Reading the interface of a minibinder against a TfoX domain protein

The starting design is a helical minibinder of 90 residues: SFLLDLAEMFRSAGLTPDEAEDAAGAILNEIEKLMREIARAGGSLEDVEEIRELAEELIEASEDFPEARRVFKRALRKVERFRRKVERSQ

Its target is a TfoX N-terminal domain-containing protein from Roseobacteraceae: MGPVLLWRGRTGKEMGMAFDEGEAEILRTDLSGLKGLTEKAMFGGLCFFQNGNMIGGVRRAAEGGALMRVGKDNMKAALASDGVTPMVMGGRTMGGYVAVTREALADDLTRTRLLDMALTFTASLPPK

In silico complex, binder last:
Amino acid sequence: MGPVLLWRGRTGKEMGMAFDEGEAEILRTDLSGLKGLTEKAMFGGLCFFQNGNMIGGVRRAAEGGALMRVGKDNMKAALASDGVTPMVMGGRTMGGYVAVTREALADDLTRTRLLDMALTFTASLPPK
Amino acid sequence: SFLLDLAEMFRSAGLTPDEAEDAAGAILNEIEKLMREIARAGGSLEDVEEIRELAEELIEASEDFPEARRVFKRALRKVERFRRKVERSQ
């Protein structure tokens, strides 16, 4: 039988786990013109980087919404928005990362606040 | 693949040391869960070898993160112990 990791790690090798192109376009448009911007498909989603430092991204379509790297100091402010929760992986809270629902991502005010936090945080990091 | 994405995260996502420690702890938890799943499924040495290779890749990818690297070395030791257990059951 196939390895357990292949079933858990269904990325481009398995069927149809793509991110929502509309959600990706929302972020791509907001980030348009940012110097040092790059994209990379990861974990079935699409991640955006500033000078090699991850800003955030859209999650795979089954999950929907986004991941934002707001930084630990911004967590309380970020979590004050509806539809924004701590990112959890392997039963652990990933400090400095929030999960953002489709609805929160579609709300221009919430999305712009979170992106401003994330860009401020990643701009403070050394280029990669 | 998912394995390559994990290593890429450590090599090039620009993690801070604190983020790397959080991620390493989460990955160790996932590795432990996978070993339990392999055991429940009857113990495939091929599956165990895949996890061992992941742990080694993560050790190499975490050169700049001593605490995370220590976690991954612990993960590798757990996987090697698990492999011996699976081998005894063959």

All structures and binding outcomes here are computed, not measured. The binder's first helix lies against target M42 and F43, and the following loop hydrogen-bonds to target M54 and R69. Along the second helix, binder D18, E19, D22 and E30 form salt bridges with target K72, R69, R92 and R8, respectively. This design begins as the current lead.

Would E to Y at position 19, with A to F at position 26, bind better or worse than the current lead?

Result: Far worse, by prediction. Tyrosine cannot keep the salt bridge to target R69, and phenylalanine may crowd target M89, R92 and M94, where alanine fits. No reliable pose emerges to check either idea.

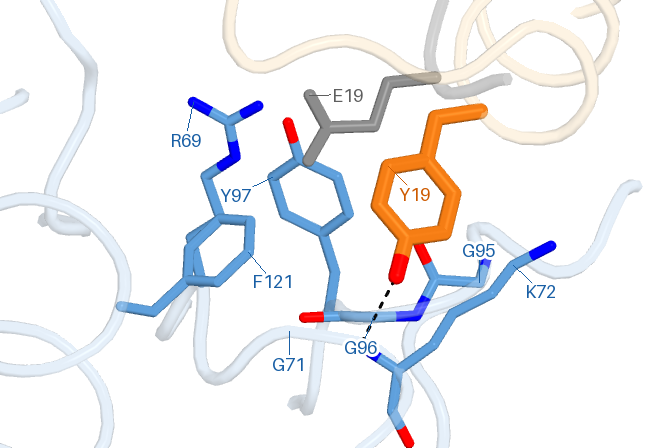
E to Y at position 19, old side chain gray and new orange, with target residues including R69 and Y97 in blue. Throughout, dashed lines are the polar contacts of just the one model drawn; the text follows the consensus of the predictions, so the two can differ.

Does A to L at position 41 weaken or strengthen binding?

Result: Neither; predicted binding is steady. This second-helix alanine has no lasting target contact, and leucine only grazes target P3. The mutation is not kept.

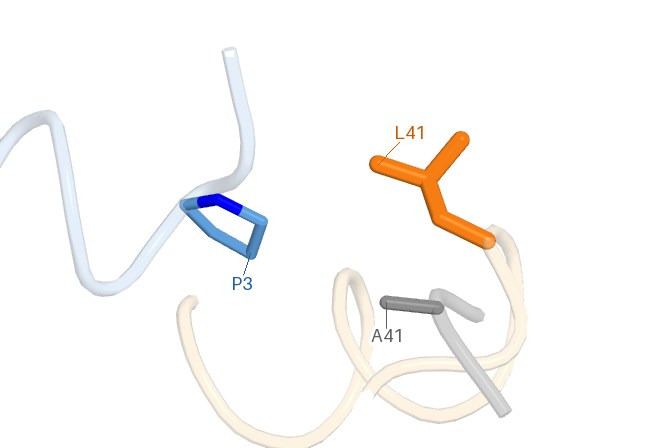
A to L at position 41, beside target P3.

How does A to Q at position 26, with K to D at position 33, look for binding?

Result: Poor; modelled binding deteriorates sharply, leaving no dependable pose. Aspartate should relieve the repulsion between binder K33 and target R8, so suspicion falls on glutamine crowding target M89 and M94, though neither mutation is tested alone.

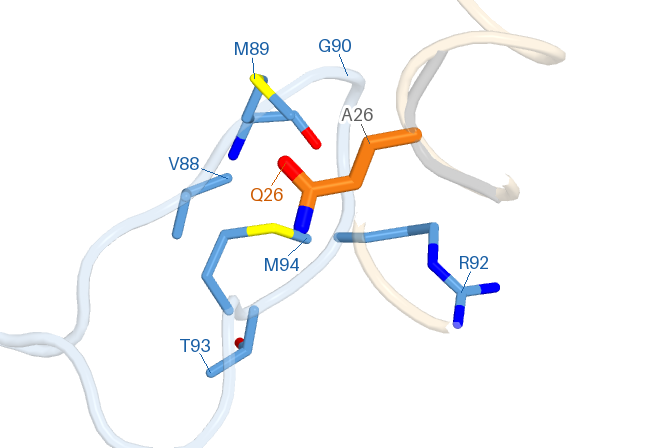
A to Q at position 26, overlaid on the earlier pose near target M89, R92 and M94.

Would you expect D to K at position 18, with E to K at position 30, to loosen the binder's hold?

Result: Yes, the predicted hold loosens greatly, and the binder cannot be placed with confidence. Both reversals probably turn salt bridges, with target K72 and R8, into repulsion.

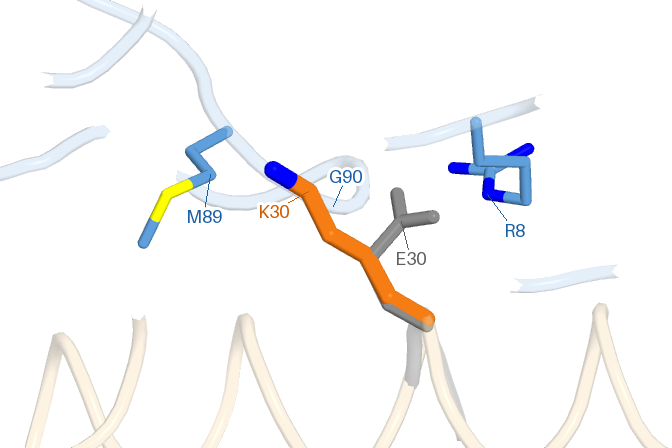
E to K at position 30, overlaid on the earlier pose near target R8 and G90.

What is the expected outcome of M to A at position 9, with N to D at position 29?

Result: Likely impaired binding. Binder position 9 only brushes the target before and after. Binder D29 trades a hydrogen bond to target G90's backbone for a salt bridge with target R92, while binder D22 loses its own bridge there. The acids may be competing for that arginine.

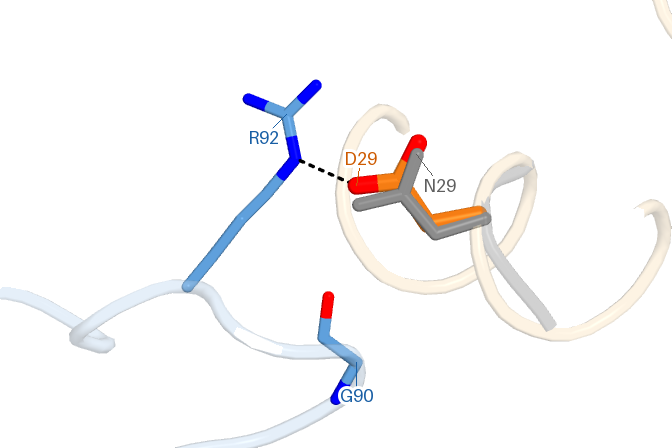
N to D at position 29, with target G90 and R92.

Does L to P at position 3 raise binding?

Result: It doesn't; it lowers predicted binding. The pose shifts, moving this residue from target L5 to target F43 and M89, while binder F2 and L6 leave F43. Proline, with its constrained backbone, may reshape the start of the first helix.

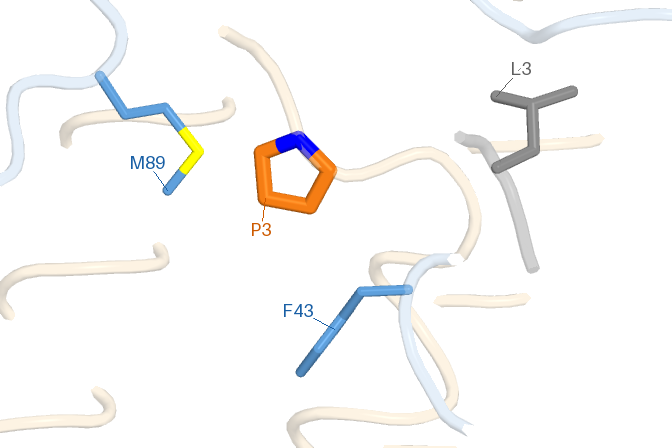
L to P at position 3 near target F43 and M89, with the old binder overlaid on the new pose.

Would M to F at position 9, with E to W at position 50, bind better or worse?

Result: Better, by prediction, and this becomes the current lead. Both old side chains merely skim the target. In a shifted pose, binder F9 nestles among target M42, F43, M54 and Y97, and binder W50, on the third helix, meets target V4 and W7. Burying more nonpolar surface plausibly helps, but this trial cannot divide the credit.

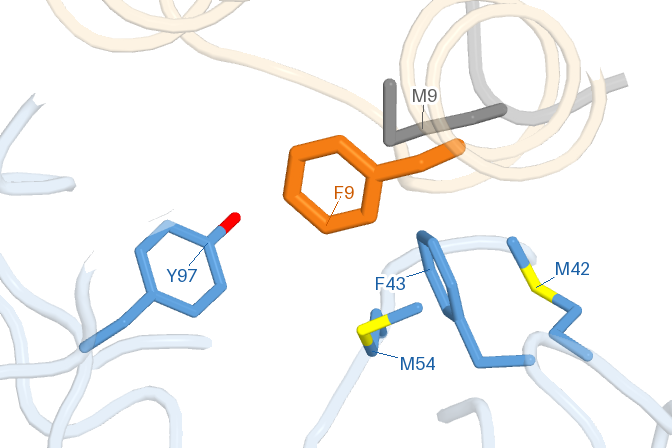
M to F at position 9, among target M42, F43, M54 and Y97.

Does E to K at position 19 weaken or strengthen binding?

Result: It greatly weakens computed binding, and no trustworthy pose remains. Binder E19 pairs with target R69 and hydrogen-bonds to target Y97. Lysine cannot accept that hydrogen bond and presumably repels the arginine.

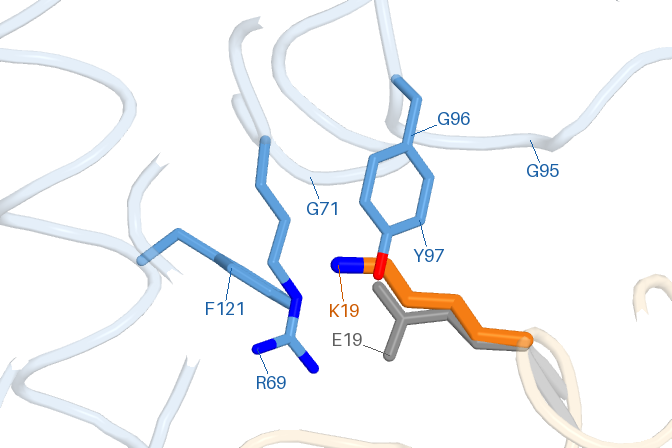
E to K at position 19, overlaid on the earlier pose near target R69 and Y97.

How does D to W at position 18 look for binding?

Result: Poor; predicted binding falls steeply. Tryptophan rests against target K72 and G95 but gives up the salt bridge to K72. Added surface apparently cannot replace that charge pair.

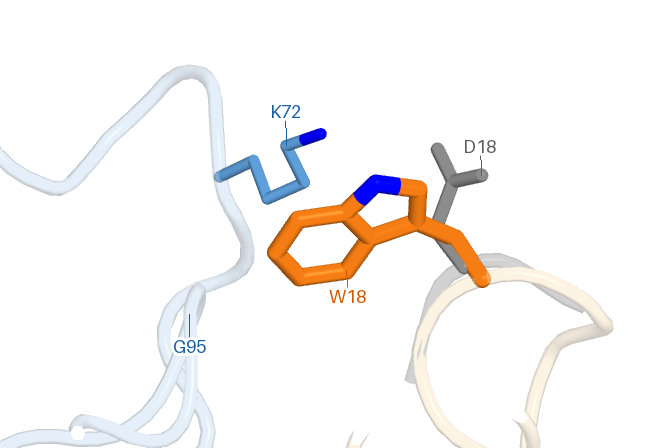
D to W at position 18, with target K72 and G95.

Would you expect A to L at position 23, with A to D at position 26, to loosen the hold?

Result: Yes, the modelled hold loosens severely, with no convincing pose. Both alanines lightly touch target M94. Every larger residue tried at binder position 26 accompanies a large loss, suggesting little room, although each comes with another mutation.

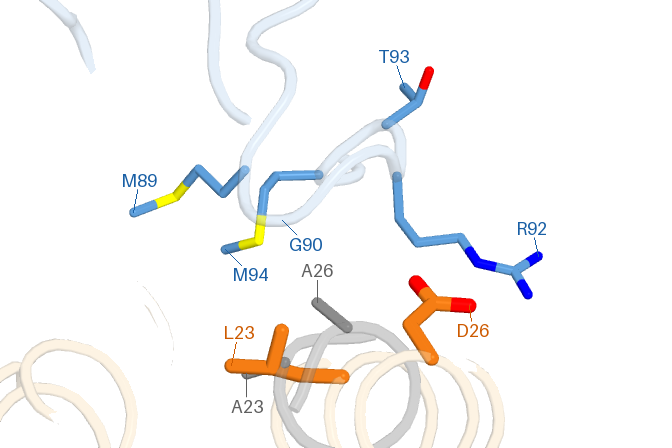
A to L at position 23 and A to D at position 26, near target M89, R92 and M94.

What should we expect from F to I at position 9, with G to L at position 14?

Result: Likely much impaired binding. Binder I9 keeps target M42 and F43 but no longer reaches M54 or Y97. Binder L14 gains target K128, while its neighbour A13 loses hydrogen bonds to target M54 and R69. An underfilled patch, a loop that needs glycine's flexibility, or both could be responsible.

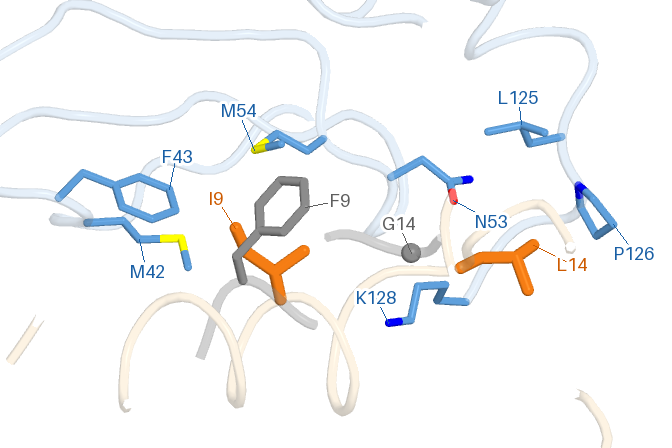
F to I at position 9 and G to L at position 14, near target M42, F43, M54 and K128.

Does D to E at position 5 raise binding?

Result: It does in the prediction, and the mutation joins the current lead. This first-helix residue stays against target F43 and gains a salt bridge with target R60. Glutamate's extra methylene probably supplies the reach.

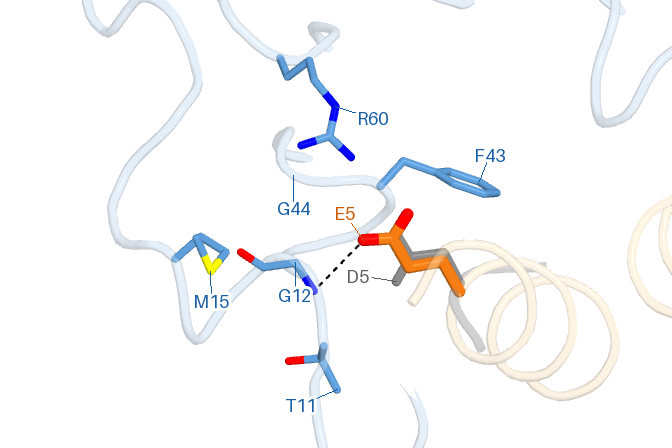
D to E at position 5, near target F43 and R60.

Would A to I at position 13, with N to L at position 29, bind better or worse?

Result: Far worse, as modelled. Binder I13 adds contact with target M42 but loses the backbone hydrogen bond to target R69, and binder L29 cannot make asparagine's bond to target G90. Those polar links may outweigh the nonpolar gain.

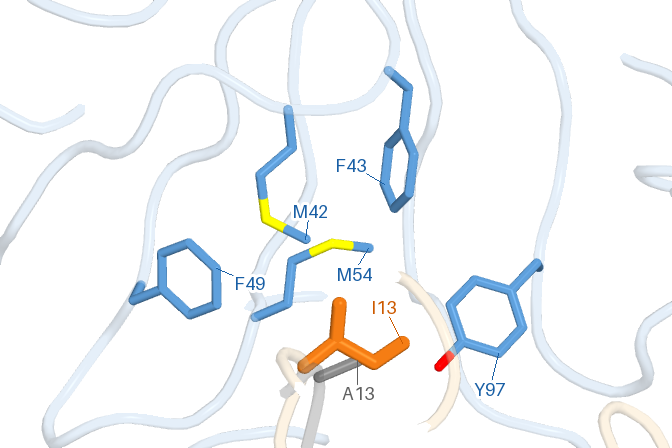
A to I at position 13, near target M42 and M54.

Does F to Y at position 2, with S to D at position 12, weaken or strengthen binding?

Result: Neither; computed binding is steady, and the current lead stays. Binder Y2 exchanges contact with target F43 and M89 for a hydrogen bond to target G90. Binder D12 turns a hydrogen bond with target K40 into a salt bridge.

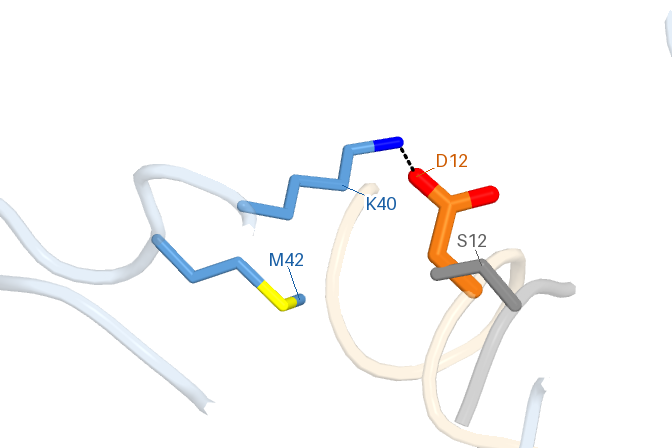
S to D at position 12, with target K40 and M42.

How does W to E at position 50, with D to G at position 64, look for binding?

Result: Unremarkable, with predicted binding about unchanged, so neither is kept. Binder E50 retains target W7 but loses V4 and R8, and binder loop position 64 has no stable contact either way. This hints that binder F9 matters more than W50 in their joint gain.

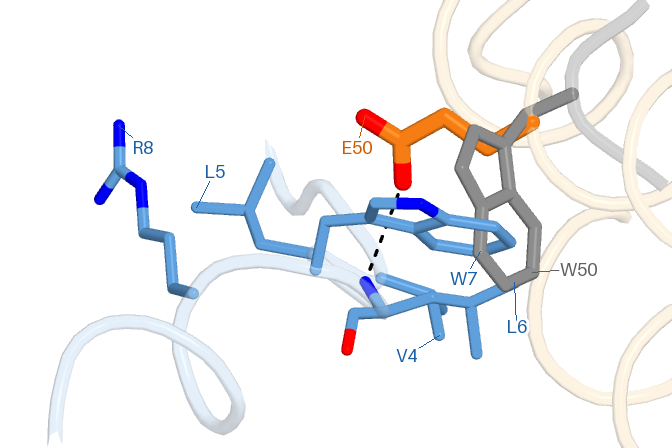
W to E at position 50, near target V4, W7 and R8.

Would you expect L to E at position 4, with S to M at position 12, to loosen the hold?

Result: No, the predicted hold is about the same, and neither is adopted. Binder L4 only skims target R10, whereas E4 meets target R8 and hydrogen-bonds to target G9's backbone. Binder M12 touches target K40 without serine's hydrogen bond. Gain and loss may cancel.

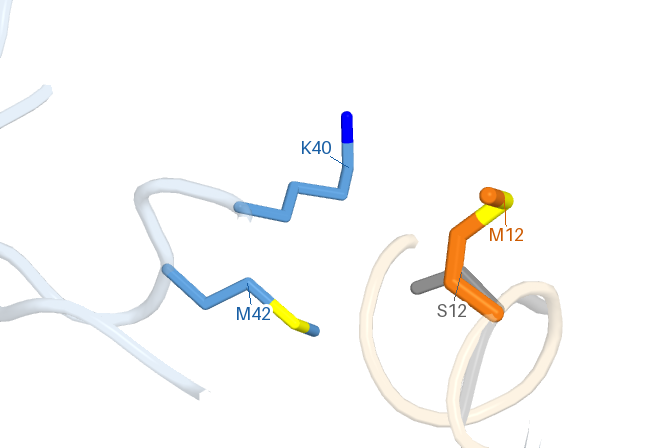
S to M at position 12, with target K40 and M42.

What is the expected outcome of F to Y at position 2 alone?

Result: Likely impaired binding. Tyrosine again bonds to target G90's backbone, apparently a poor exchange for nonpolar contact with target F43 and M89. Since it breaks even alongside binder D12, that residue's bridge to target K40 may compensate.

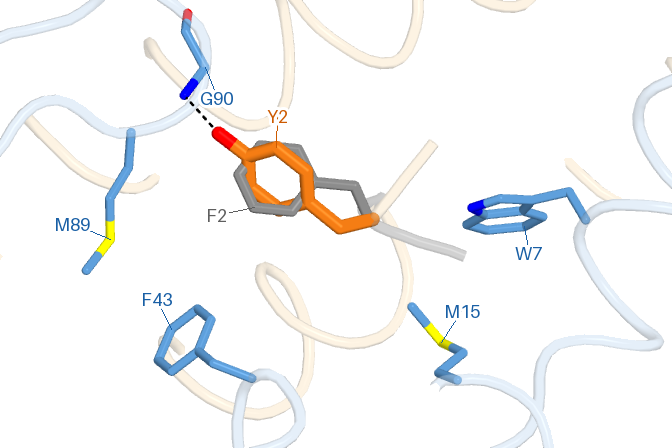
F to Y at position 2, near target F43, M89 and G90.

Does S to A at position 62 raise binding?

Result: It doesn't; predicted binding drops greatly. Neither side chain at this third-helix position has a lasting target contact. Contacts change elsewhere, with binder F9 leaving target M89, but they do not explain so large a loss.

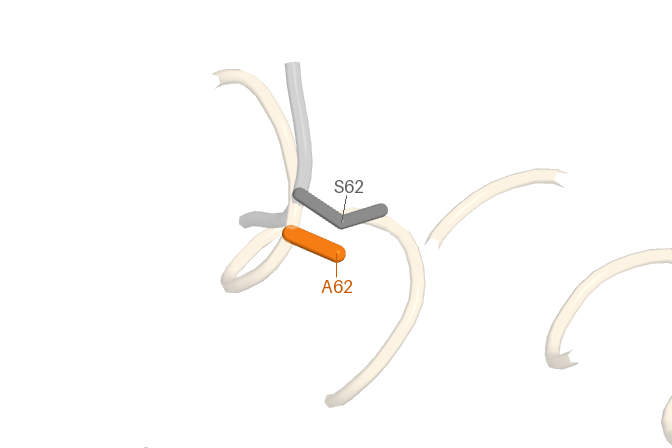
S to A at position 62, with no target residue close enough to draw.

The best design carries D to E at position 5, M to F at position 9 and E to W at position 50, and is predicted to bind far better than the start: SFLLELAEFFRSAGLTPDEAEDAAGAILNEIEKLMREIARAGGSLEDVEWIRELAEELIEASEDFPEARRVFKRALRKVERFRRKVERSQ

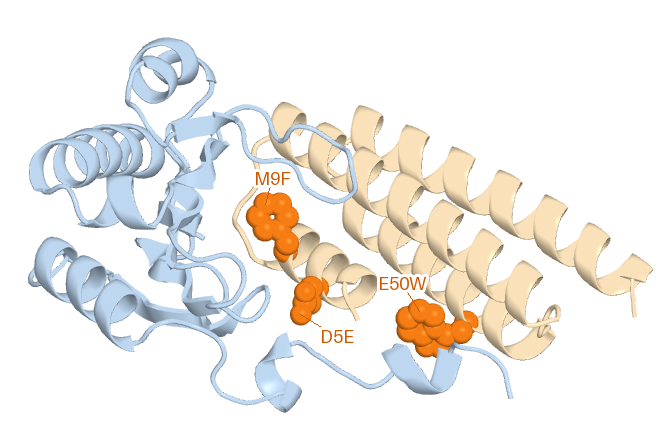
The final complex, target pale blue and binder pale orange, with the mutated side chains as orange spheres.

So what does this target want? On the binder's first helix, the predictions favor phenylalanine at position 9 against target M42, F43, M54 and Y97, phenylalanine at 2 against target F43 and M89, and glutamate at 5 reaching target R60. On the second helix they favor acids at 18 and 19, facing target K72 and R69, and probably at 22, facing target R92.

Paired mutations give more tentative support to keeping binder A13, G14 and A26 small, and N29 able to bond to the target backbone. Binder positions 4, 12, 41 and 50 appear more tolerant. The predictions argue against removing or reversing the charges at binder positions 18 and 19, adding bulk in the first loop or at 26, placing tyrosine at 2 or proline at 3, and replacing S62 with alanine, even though it lies away from the interface.